Substitutions in a minibinder against a glyoxalase-like protein

The binder covers a surface of loops, strands and short helical stretches on a glyoxalase-like domain-containing protein from Actinomycetes. Nothing here is measured in a laboratory: structures and effects on binding are all a model's predictions.

The target, possibly one domain of the protein: MHRSRLFGMLVDTPATEAGAAVSFWTAALGGSARQDPDEPEYTRVADVVPGVAVVVQAVDDRPRIHLDIETDDVEAETARLLGFGAQLVEDRGGHRILRAPGGHLVCVVPVQSSPELFAGDSRVWS

The starting 63-residue binder: DDLDEESKKYGSWNGFERFAKLDGKYYMAPSFAGFASDEWYEVDEEMFYKILKNNYPKFLKEQ

Here is the predicted structure of the unmutated complex.
Amino acid sequence: MHRSRLFGMLVDTPATEAGAAVSFWTAALGGSARQDPDEPEYTRVADVVPGVAVVVQAVDDRPRIHLDIETDDVEAETARLLGFGAQLVEDRGGHRILRAPGGHLVCVVPVQSSPELFAGDSRVWS
Amino acid sequence: DDLDEESKKYGSWNGFERFAKLDGKYYMAPSFAGFASDEWYEVDEEMFYKILKNNYPKFLKEQ
């Protein structure tokens, strides 16, 4: 038995364009940009969707959007999604990158939201 | 703070989550890129160890 929920939507943006993308999405959605200097490839567009993170991620790849599912059991959630037809793309140790049917990436990550939000909004799986 | 010293025992790799025990209570501090949180949340023992055991087993092995 474990829990998971949609944590957020990541706007994967080529690194050379990431600064412009942060400015655009912050202005378009009305939020504020927040970035940890130790992880500069991620910029959160804060306060734009209740309960769901919006994050611009600088990548060395073509633009895309992927979803993060947060969970209290990365192994169990990965197995559950593989059982529904997802394919494992990469095992990053602490999290997993999967490809959903249809081709979109989904990352299974540890809990990143507050414990109250996670407990209140997550679903229980057997 | 005392919680910051305890979190060094259980701190998350790559900055995803921090964990601390203090005075018989259990605390977590979620962390993600672009978010620096000083907010520690008290959680029950079951949630604390479930997440720690399932997602961060390396922290337990280093005990």
């Amino acid at each position: 038995m474990h829990r998971s929920r949609l944590f957020g939507m990541l706007v994967d943006t080529p690194a050379t364009e990431a600064g412009a993308a942060v400015s655009f999405w912050t202005a378009a959605l009305g939020g504020s940009a927040r970035q940890d200097p130790d992880e500069p490839e991620y910029t959160r567009v804060a306060d734009v969707v209740p309960g769901v993170a919006v994050v611009v991620q600088a990548v060395d790849d073509r633009p895309r959007i992927h979803l993060d599912i947060e969970t209290d059991d990365v192994e169990a959630e990965t197995a559950r999604l593989l059982g529904f037809g997802a394919q494992l793309v990469e095992d990053r140790g602490g999290h997993r990158i999967l490809r959903a049917p249809g081709g979109h990436l989904v990352c299974v990550v540890p809990v990143q939201s507050s414990p109250e939000l996670f407990a209140g909004d997550s679903r229980v799986w057997s | 703070d005392d919680l910051d010293e305890e979190s060094k025992k259980y701190g998350s790799w790559n900055g995803f989550e921090r964990f601390a025990k203090l005075d018989g209570k259990y605390y977590m501090a979620p962390s993600f890129a672009g978010f620096a949180s000083d907010e520690w949340y008290e959680v029950d023992e079951e949630m604390f160890y479930k997440i720690l055991k399932n997602n961060y087993p390396k922290f337990l092995k280093e005990q």

At the outset, the binder's second helix lies along the target's Thr71 to Val74. Its strands and loops meet the target's Pro110 to Pro115, and one loop reaches the target's Gln35 and Tyr42. Each step alters the incumbent, the best design so far. Residues belong to the binder unless marked as the target's.

1. What happens on changing Lys50 to Ala, in the second helix? Predicted affinity is much lower, and the starting design stays. Lys50 forms a salt bridge with the target's Asp72 and a hydrogen bond to the backbone of the target's Met1. Alanine has neither the charge nor the reach for these, which probably explains why the variant cannot be placed reliably on the target.

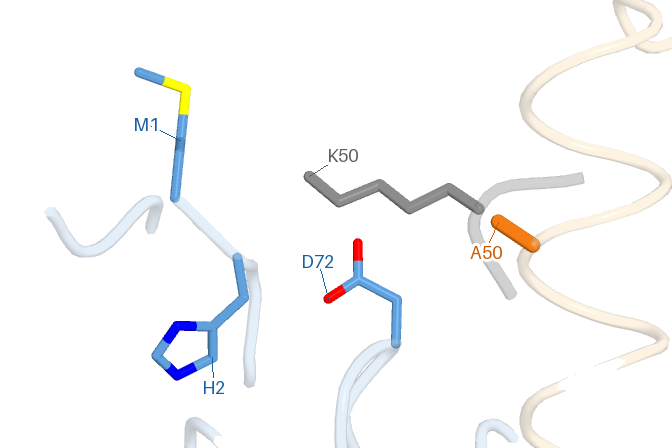
Lys50 to Ala near the target's Met1, His2 and Asp72, with the old side chain gray, the new one orange and the target's residues blue. These views use one predicted model apiece and draw its polar contacts as dashes; the text goes by what most predictions agree on, which may be fewer bonds.

2. How does Glu17 to Asp, in the first strand, fare? Predicted binding is essentially unchanged, so the incumbent remains. Glu17 rests against the target's Val111 and hydrogen-bonds to its backbone, while the shorter aspartate makes no lasting contact. The binder shifts, and Phe16 forms a backbone hydrogen bond with that valine, perhaps compensating.

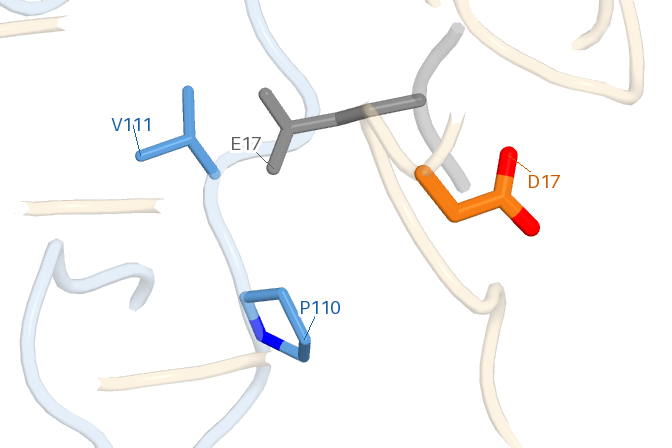
Glu17 to Asp beside the target's Pro110 and Val111.

3. What about Glu17 to Lys together with Lys50 to His? The pair is expected to reduce affinity and is dropped. No dependable arrangement of the complex emerges. The charge at 17 is reversed, and histidine, shorter than lysine and mostly neutral, seems a poor partner for the target's Asp72. Either substitution could be responsible.

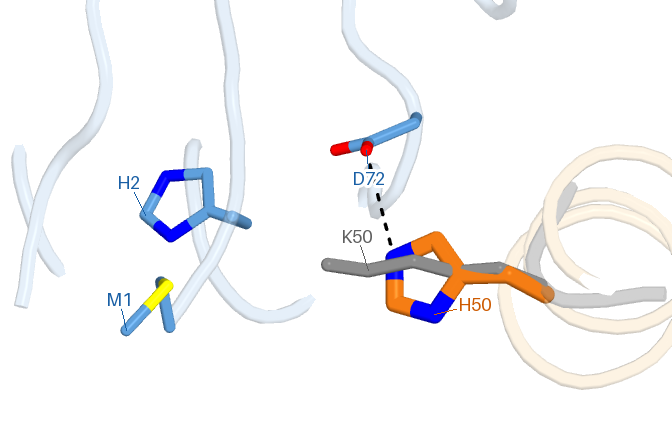
Lys50 to His near the target's Met1, His2 and Asp72.

4. Does changing Ser31 to His, in a loop, matter? Predicted affinity stays about level, and the incumbent holds. The serine has no persistent partner, and histidine only grazes the target's Gln112. Meanwhile Glu17 loses its hydrogen bond to the target's Val111, again suggesting that this bond is dispensable.

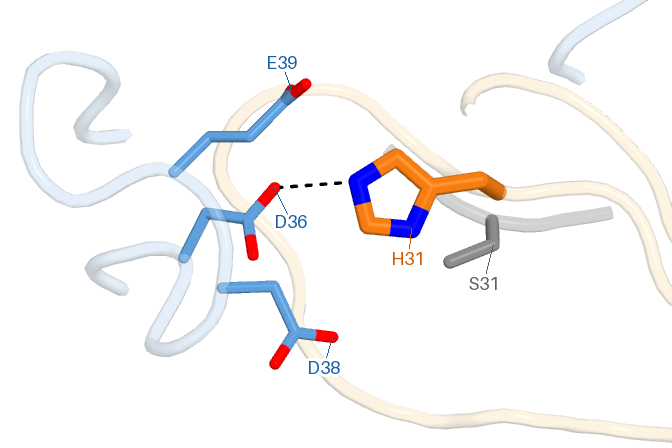
Ser31 to His with the target's Asp36, Asp38 and Glu39.

5. What follows from Tyr41 to Glu, in a loop? This is a predicted gain, and the variant becomes the incumbent. Tyrosine lies against the target's Ser114 and Pro115. Glutamate keeps the proline contact and adds a hydrogen bond to the backbone of the target's Glu116. A backbone NH near the start of a helix often welcomes a carboxylate, which may outweigh the repulsion between the two glutamates.

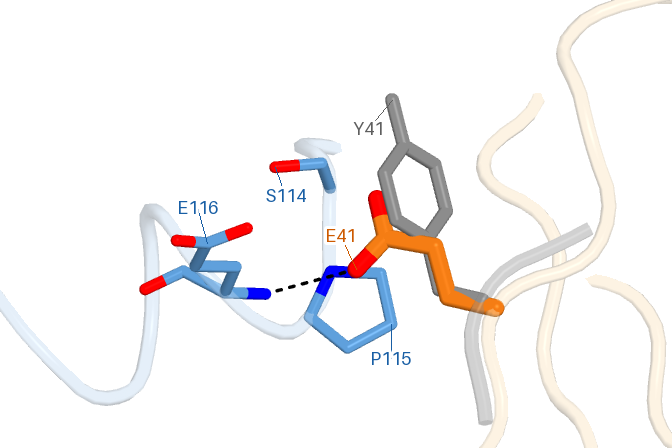
Tyr41 to Glu beside the target's Ser114, Pro115 and Glu116.

6. How do Glu17 to Ile and, in a loop, Gly34 to Ile fare together? Predicted binding is improved, and both are carried forward. Ile17 only brushes the target's Val111, Ser113 and Pro115. Gly34 offers just a backbone hydrogen bond to the target's Arg34, whereas Ile34 sets a side chain against the target's Gln35 and Arg44. Neighbouring Phe35 also engages the target's Tyr42 and Arg44, though Phe16 and Phe32 give up some contacts. A better-seated loop is a plausible cause, but neither substitution is tested alone.

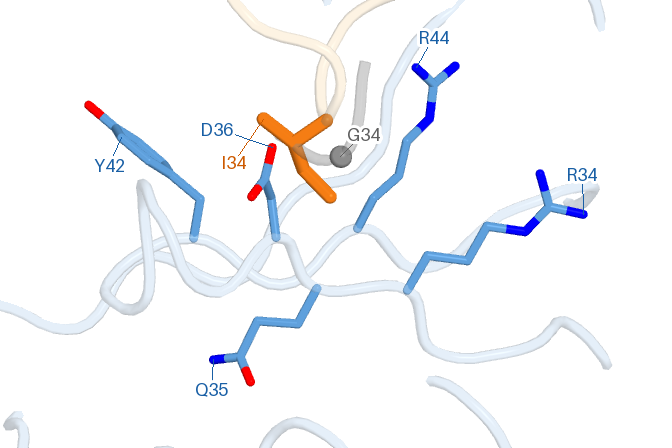
Gly34 to Ile among the target's Arg34, Gln35, Asp36, Tyr42 and Arg44.

7. What comes of Ile51 to Tyr with Asn55 to Arg, both in the second helix? They are predicted to destabilize the complex greatly and are discarded. Ile51 fits against the target's Asp72 and Val111, and Asn55 hydrogen-bonds to the backbone of the target's Thr71 and Val74. The model finds no convincing placement for the variant, possibly because the larger side chains crowd this close fit.

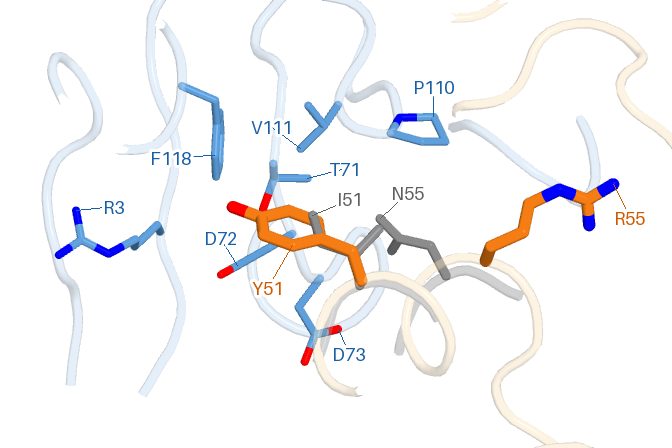
Ile51 to Tyr and Asn55 to Arg, laid onto the earlier design's pose near the target's Thr71, Asp72, Pro110 and Val111.

8. And Phe16 to Met, in a loop, with Asn55 to Leu? The result is a large predicted loss, so the incumbent stands. Met16 touches the target's Pro110 and Gln112 just as phenylalanine does. Leu55 lies against the target's Asp72 to Val74 but cannot form asparagine's hydrogen bonds, and Asn54 loses its own bond to the target's Asp72. Covering polar backbone with a nonpolar group is the likelier cost, although Met16 may contribute.

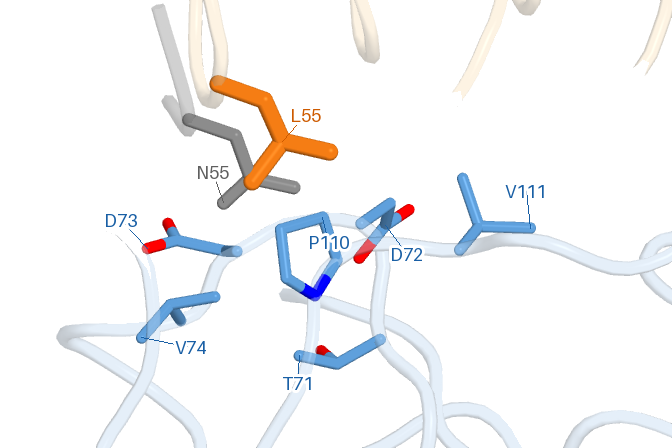
Asn55 to Leu near the target's Thr71, Asp72, Asp73 and Val74.

9. What does Ser37 to Pro do in its loop? Predicted binding is about the same, and the substitution is not kept. Neither residue makes lasting contact with the target, and any stiffening by proline brings no evident benefit.

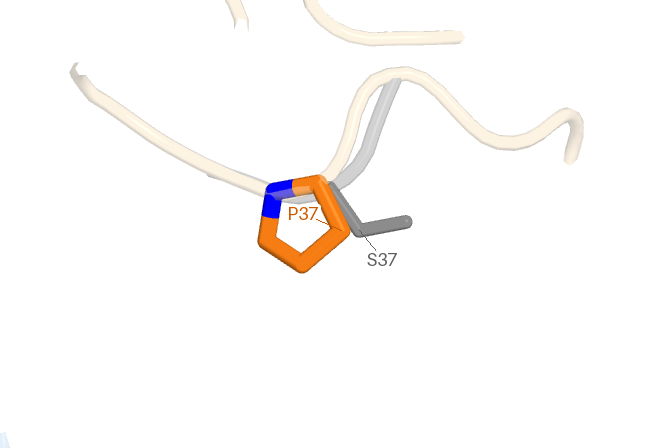
Ser37 to Pro, with no target residue close enough to be drawn.

10. What is the effect of Phe35 to Asp, in the same loop? Predicted affinity is lower, so Phe35 stays. Its ring nestles against the target's Phe7, Tyr42 and Gln112, and its backbone bonds to the target's Arg44. Aspartate trades all this for a salt bridge with that arginine. The ion pair apparently cannot repay the lost aromatic packing.

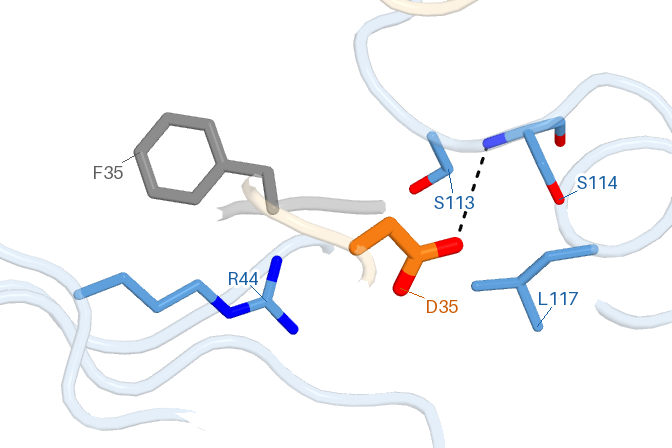
Phe35 to Asp near the target's Arg44, Ser113 and Ser114, with the old binder laid onto the new pose.

11. How does the design respond to Trp13 to Lys with Gly15 to Pro, in the loop before the first strand? The pair is expected to enhance affinity and joins the incumbent. Neither position holds on to the target, before or after. Elsewhere, Phe16, Ile17 and Phe35 gain contact with the target's Val109, Pro115 and Val55, respectively. The effect looks indirect, perhaps through a reshaped loop, and cannot be assigned to either substitution.

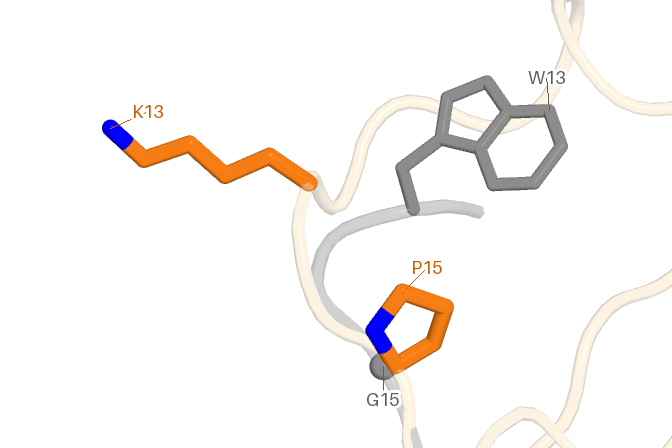
Trp13 to Lys and Gly15 to Pro, with no target residue close enough to be drawn.

12. What if Pro30 to Ala, in the second strand, accompanies Glu41 to Tyr? Predicted binding is sharply reduced, and neither is kept. Position 30 only skims the target's Gln112 to Ser114 in both forms, and alanine also loses a light touch on the target's Pro115. Tyr41 covers the target's Ser114 to Glu116 but lacks the backbone hydrogen bond. This agrees with step 5, though losing the proline may add to the cost.

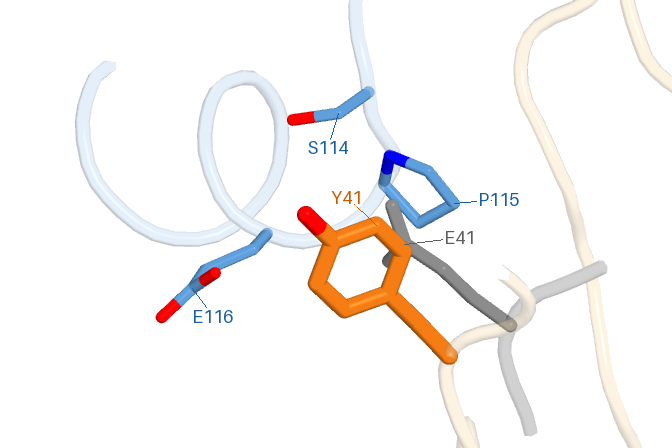
Glu41 to Tyr beside the target's Ser114, Pro115 and Glu116.

13. Where does Phe32 to Tyr, in a loop, lead when paired with Asn55 to Ile? Predicted affinity is far lower, leaving the incumbent in place. The variant has no trustworthy binding position. Phe32 makes only glancing contact with the target's Gln112, so suspicion falls mainly on Ile55, which, like leucine, has no side-chain group to bond with the target's backbone.

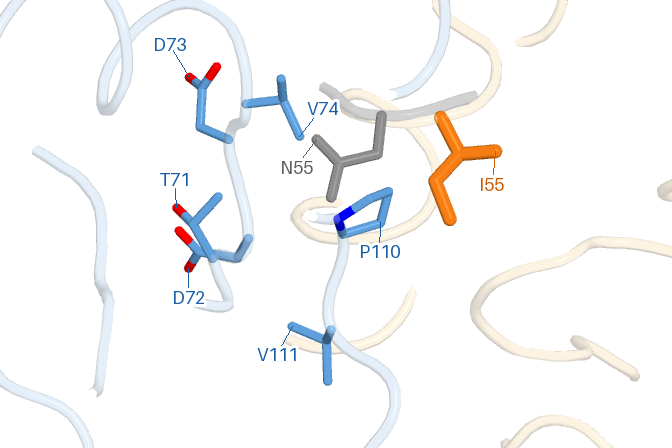
Asn55 to Ile, laid onto the earlier design's pose near the target's Thr71, Asp72, Asp73 and Val74.

14. What about Met28 to Val, in the second strand, with Lys50 to Gln? This is a large predicted loss and is set aside. Met28 rests on the target's Pro115, while Lys50 lies against the target's Asp72 and bonds to the backbone of the target's Met1. Both replacements are shorter, and glutamine is uncharged. The model cannot settle on a placement, so their separate effects are unclear.

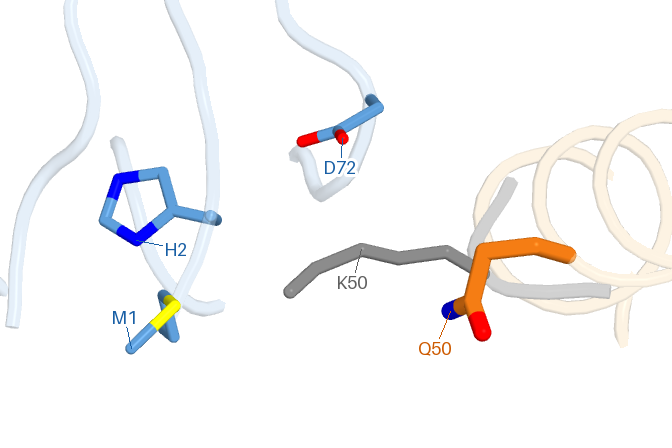
Lys50 to Gln near the target's Met1, His2 and Asp72.

15. How does Glu41 to Trp fare alone? It is predicted to destabilize the complex severely, so Glu41 remains. Tryptophan spreads over the target's Ser113 to Pro115 but gives up the hydrogen bond to the target's Glu116, and Ile17 and Met28 leave the target's Pro115. Even a regained salt bridge between Lys50 and the target's Asp72 does not offset this. A small hydrogen-bond acceptor seems to suit the site better than a broad ring.

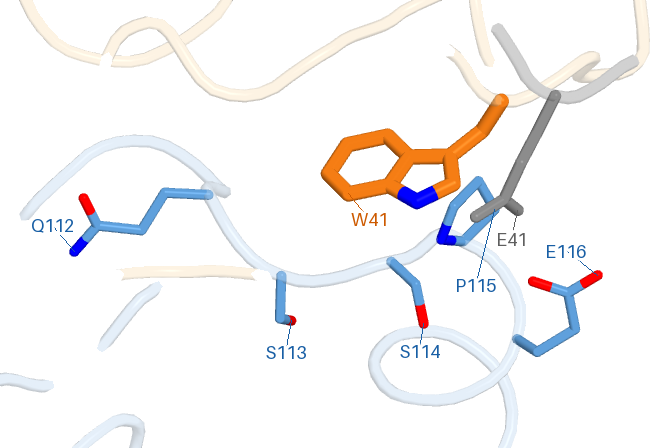
Glu41 to Trp along the target's Gln112 to Glu116.

16. What results from Ile17 to Leu with Met47 to Gln, in the second helix? Predicted binding is reduced, and the incumbent is retained. Position 17 moves from the target's Pro115 to its Val111. Met47 lies against the target's Pro115 and Phe118, whereas glutamine just hydrogen-bonds to the proline's backbone. Thinner nonpolar cover around that proline could explain the loss.

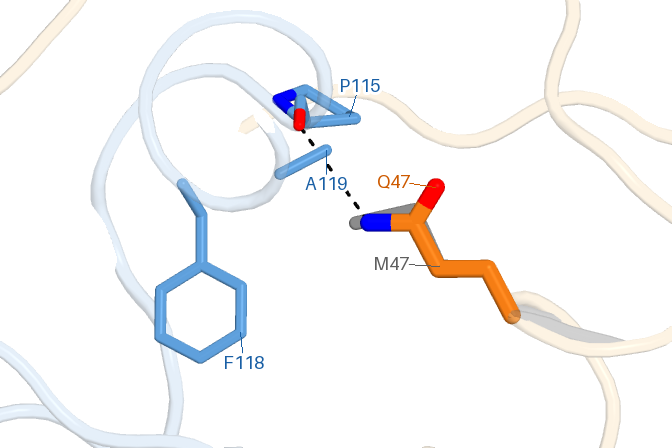
Met47 to Gln near the target's Pro115, Phe118 and Ala119.

17. What happens with Ile17 to Tyr and Ile34 to Gly? The pair is expected to reduce affinity and is not adopted. Tyr17 extends along the target's Val111 to Ser113, bonding to the serine's backbone while still touching the target's Pro115. Gly34 gives up isoleucine's backbone bonds to the target's Arg34 and Arg44 and its packing against the target's Asp36 and Tyr42 to Arg44. The loosened loop may cost more than tyrosine adds, though the tyrosine could itself be unfavorable.

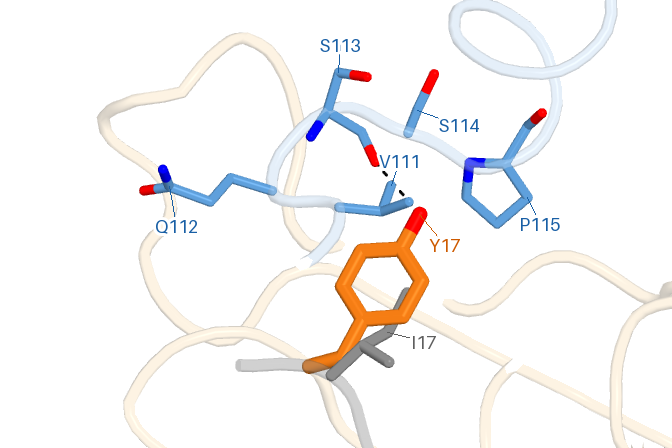
Ile17 to Tyr along the target's Val111 to Pro115.

The overall best design comes from step 11 and carries Trp13 to Lys, Gly15 to Pro, Glu17 to Ile, Gly34 to Ile and Tyr41 to Glu. Its predicted affinity is much higher than the starting design's, and the interface is modelled with confidence.

Its sequence: DDLDEESKKYGSKNPFIRFAKLDGKYYMAPSFAIFASDEWEEVDEEMFYKILKNNYPKFLKEQ

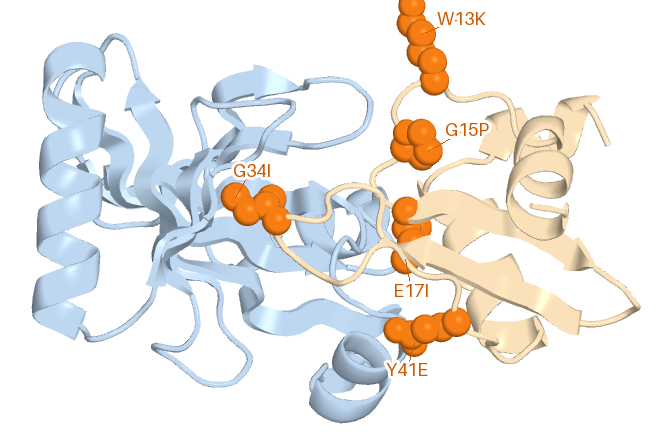
The final complex, with the target pale blue, the binder pale orange and the side chains that differ from the start as orange spheres.

Along the target's Thr71 to Val74, the predictions favor a compact amide at binder position 55 to bond with the backbone, supported by Ile51, Asn54 and a long, positive Lys50. Every variant replacing Lys50 or Asn55 has lower predicted affinity, although only Lys50 to Ala is tested alone.

Around the target's Pro115, they favor nonpolar cover from Ile17, Met28, Val43 and Met47, with Glu41 reaching the backbone of the target's Glu116. Phe16 and Tyr56 rest on the target's Pro110. In the binder's loop, they favor Ile34 beside the target's Tyr42 to Arg44 and an aromatic Phe35 against the target's Phe7 and Val55. Lys13 and Pro15 appear to help as a pair from outside the interface.

The predictions argue against aromatic rings at 41, a shorter, neutral residue at 50, nonpolar or bulky residues at 55, and trading the ring at 35 for a salt bridge.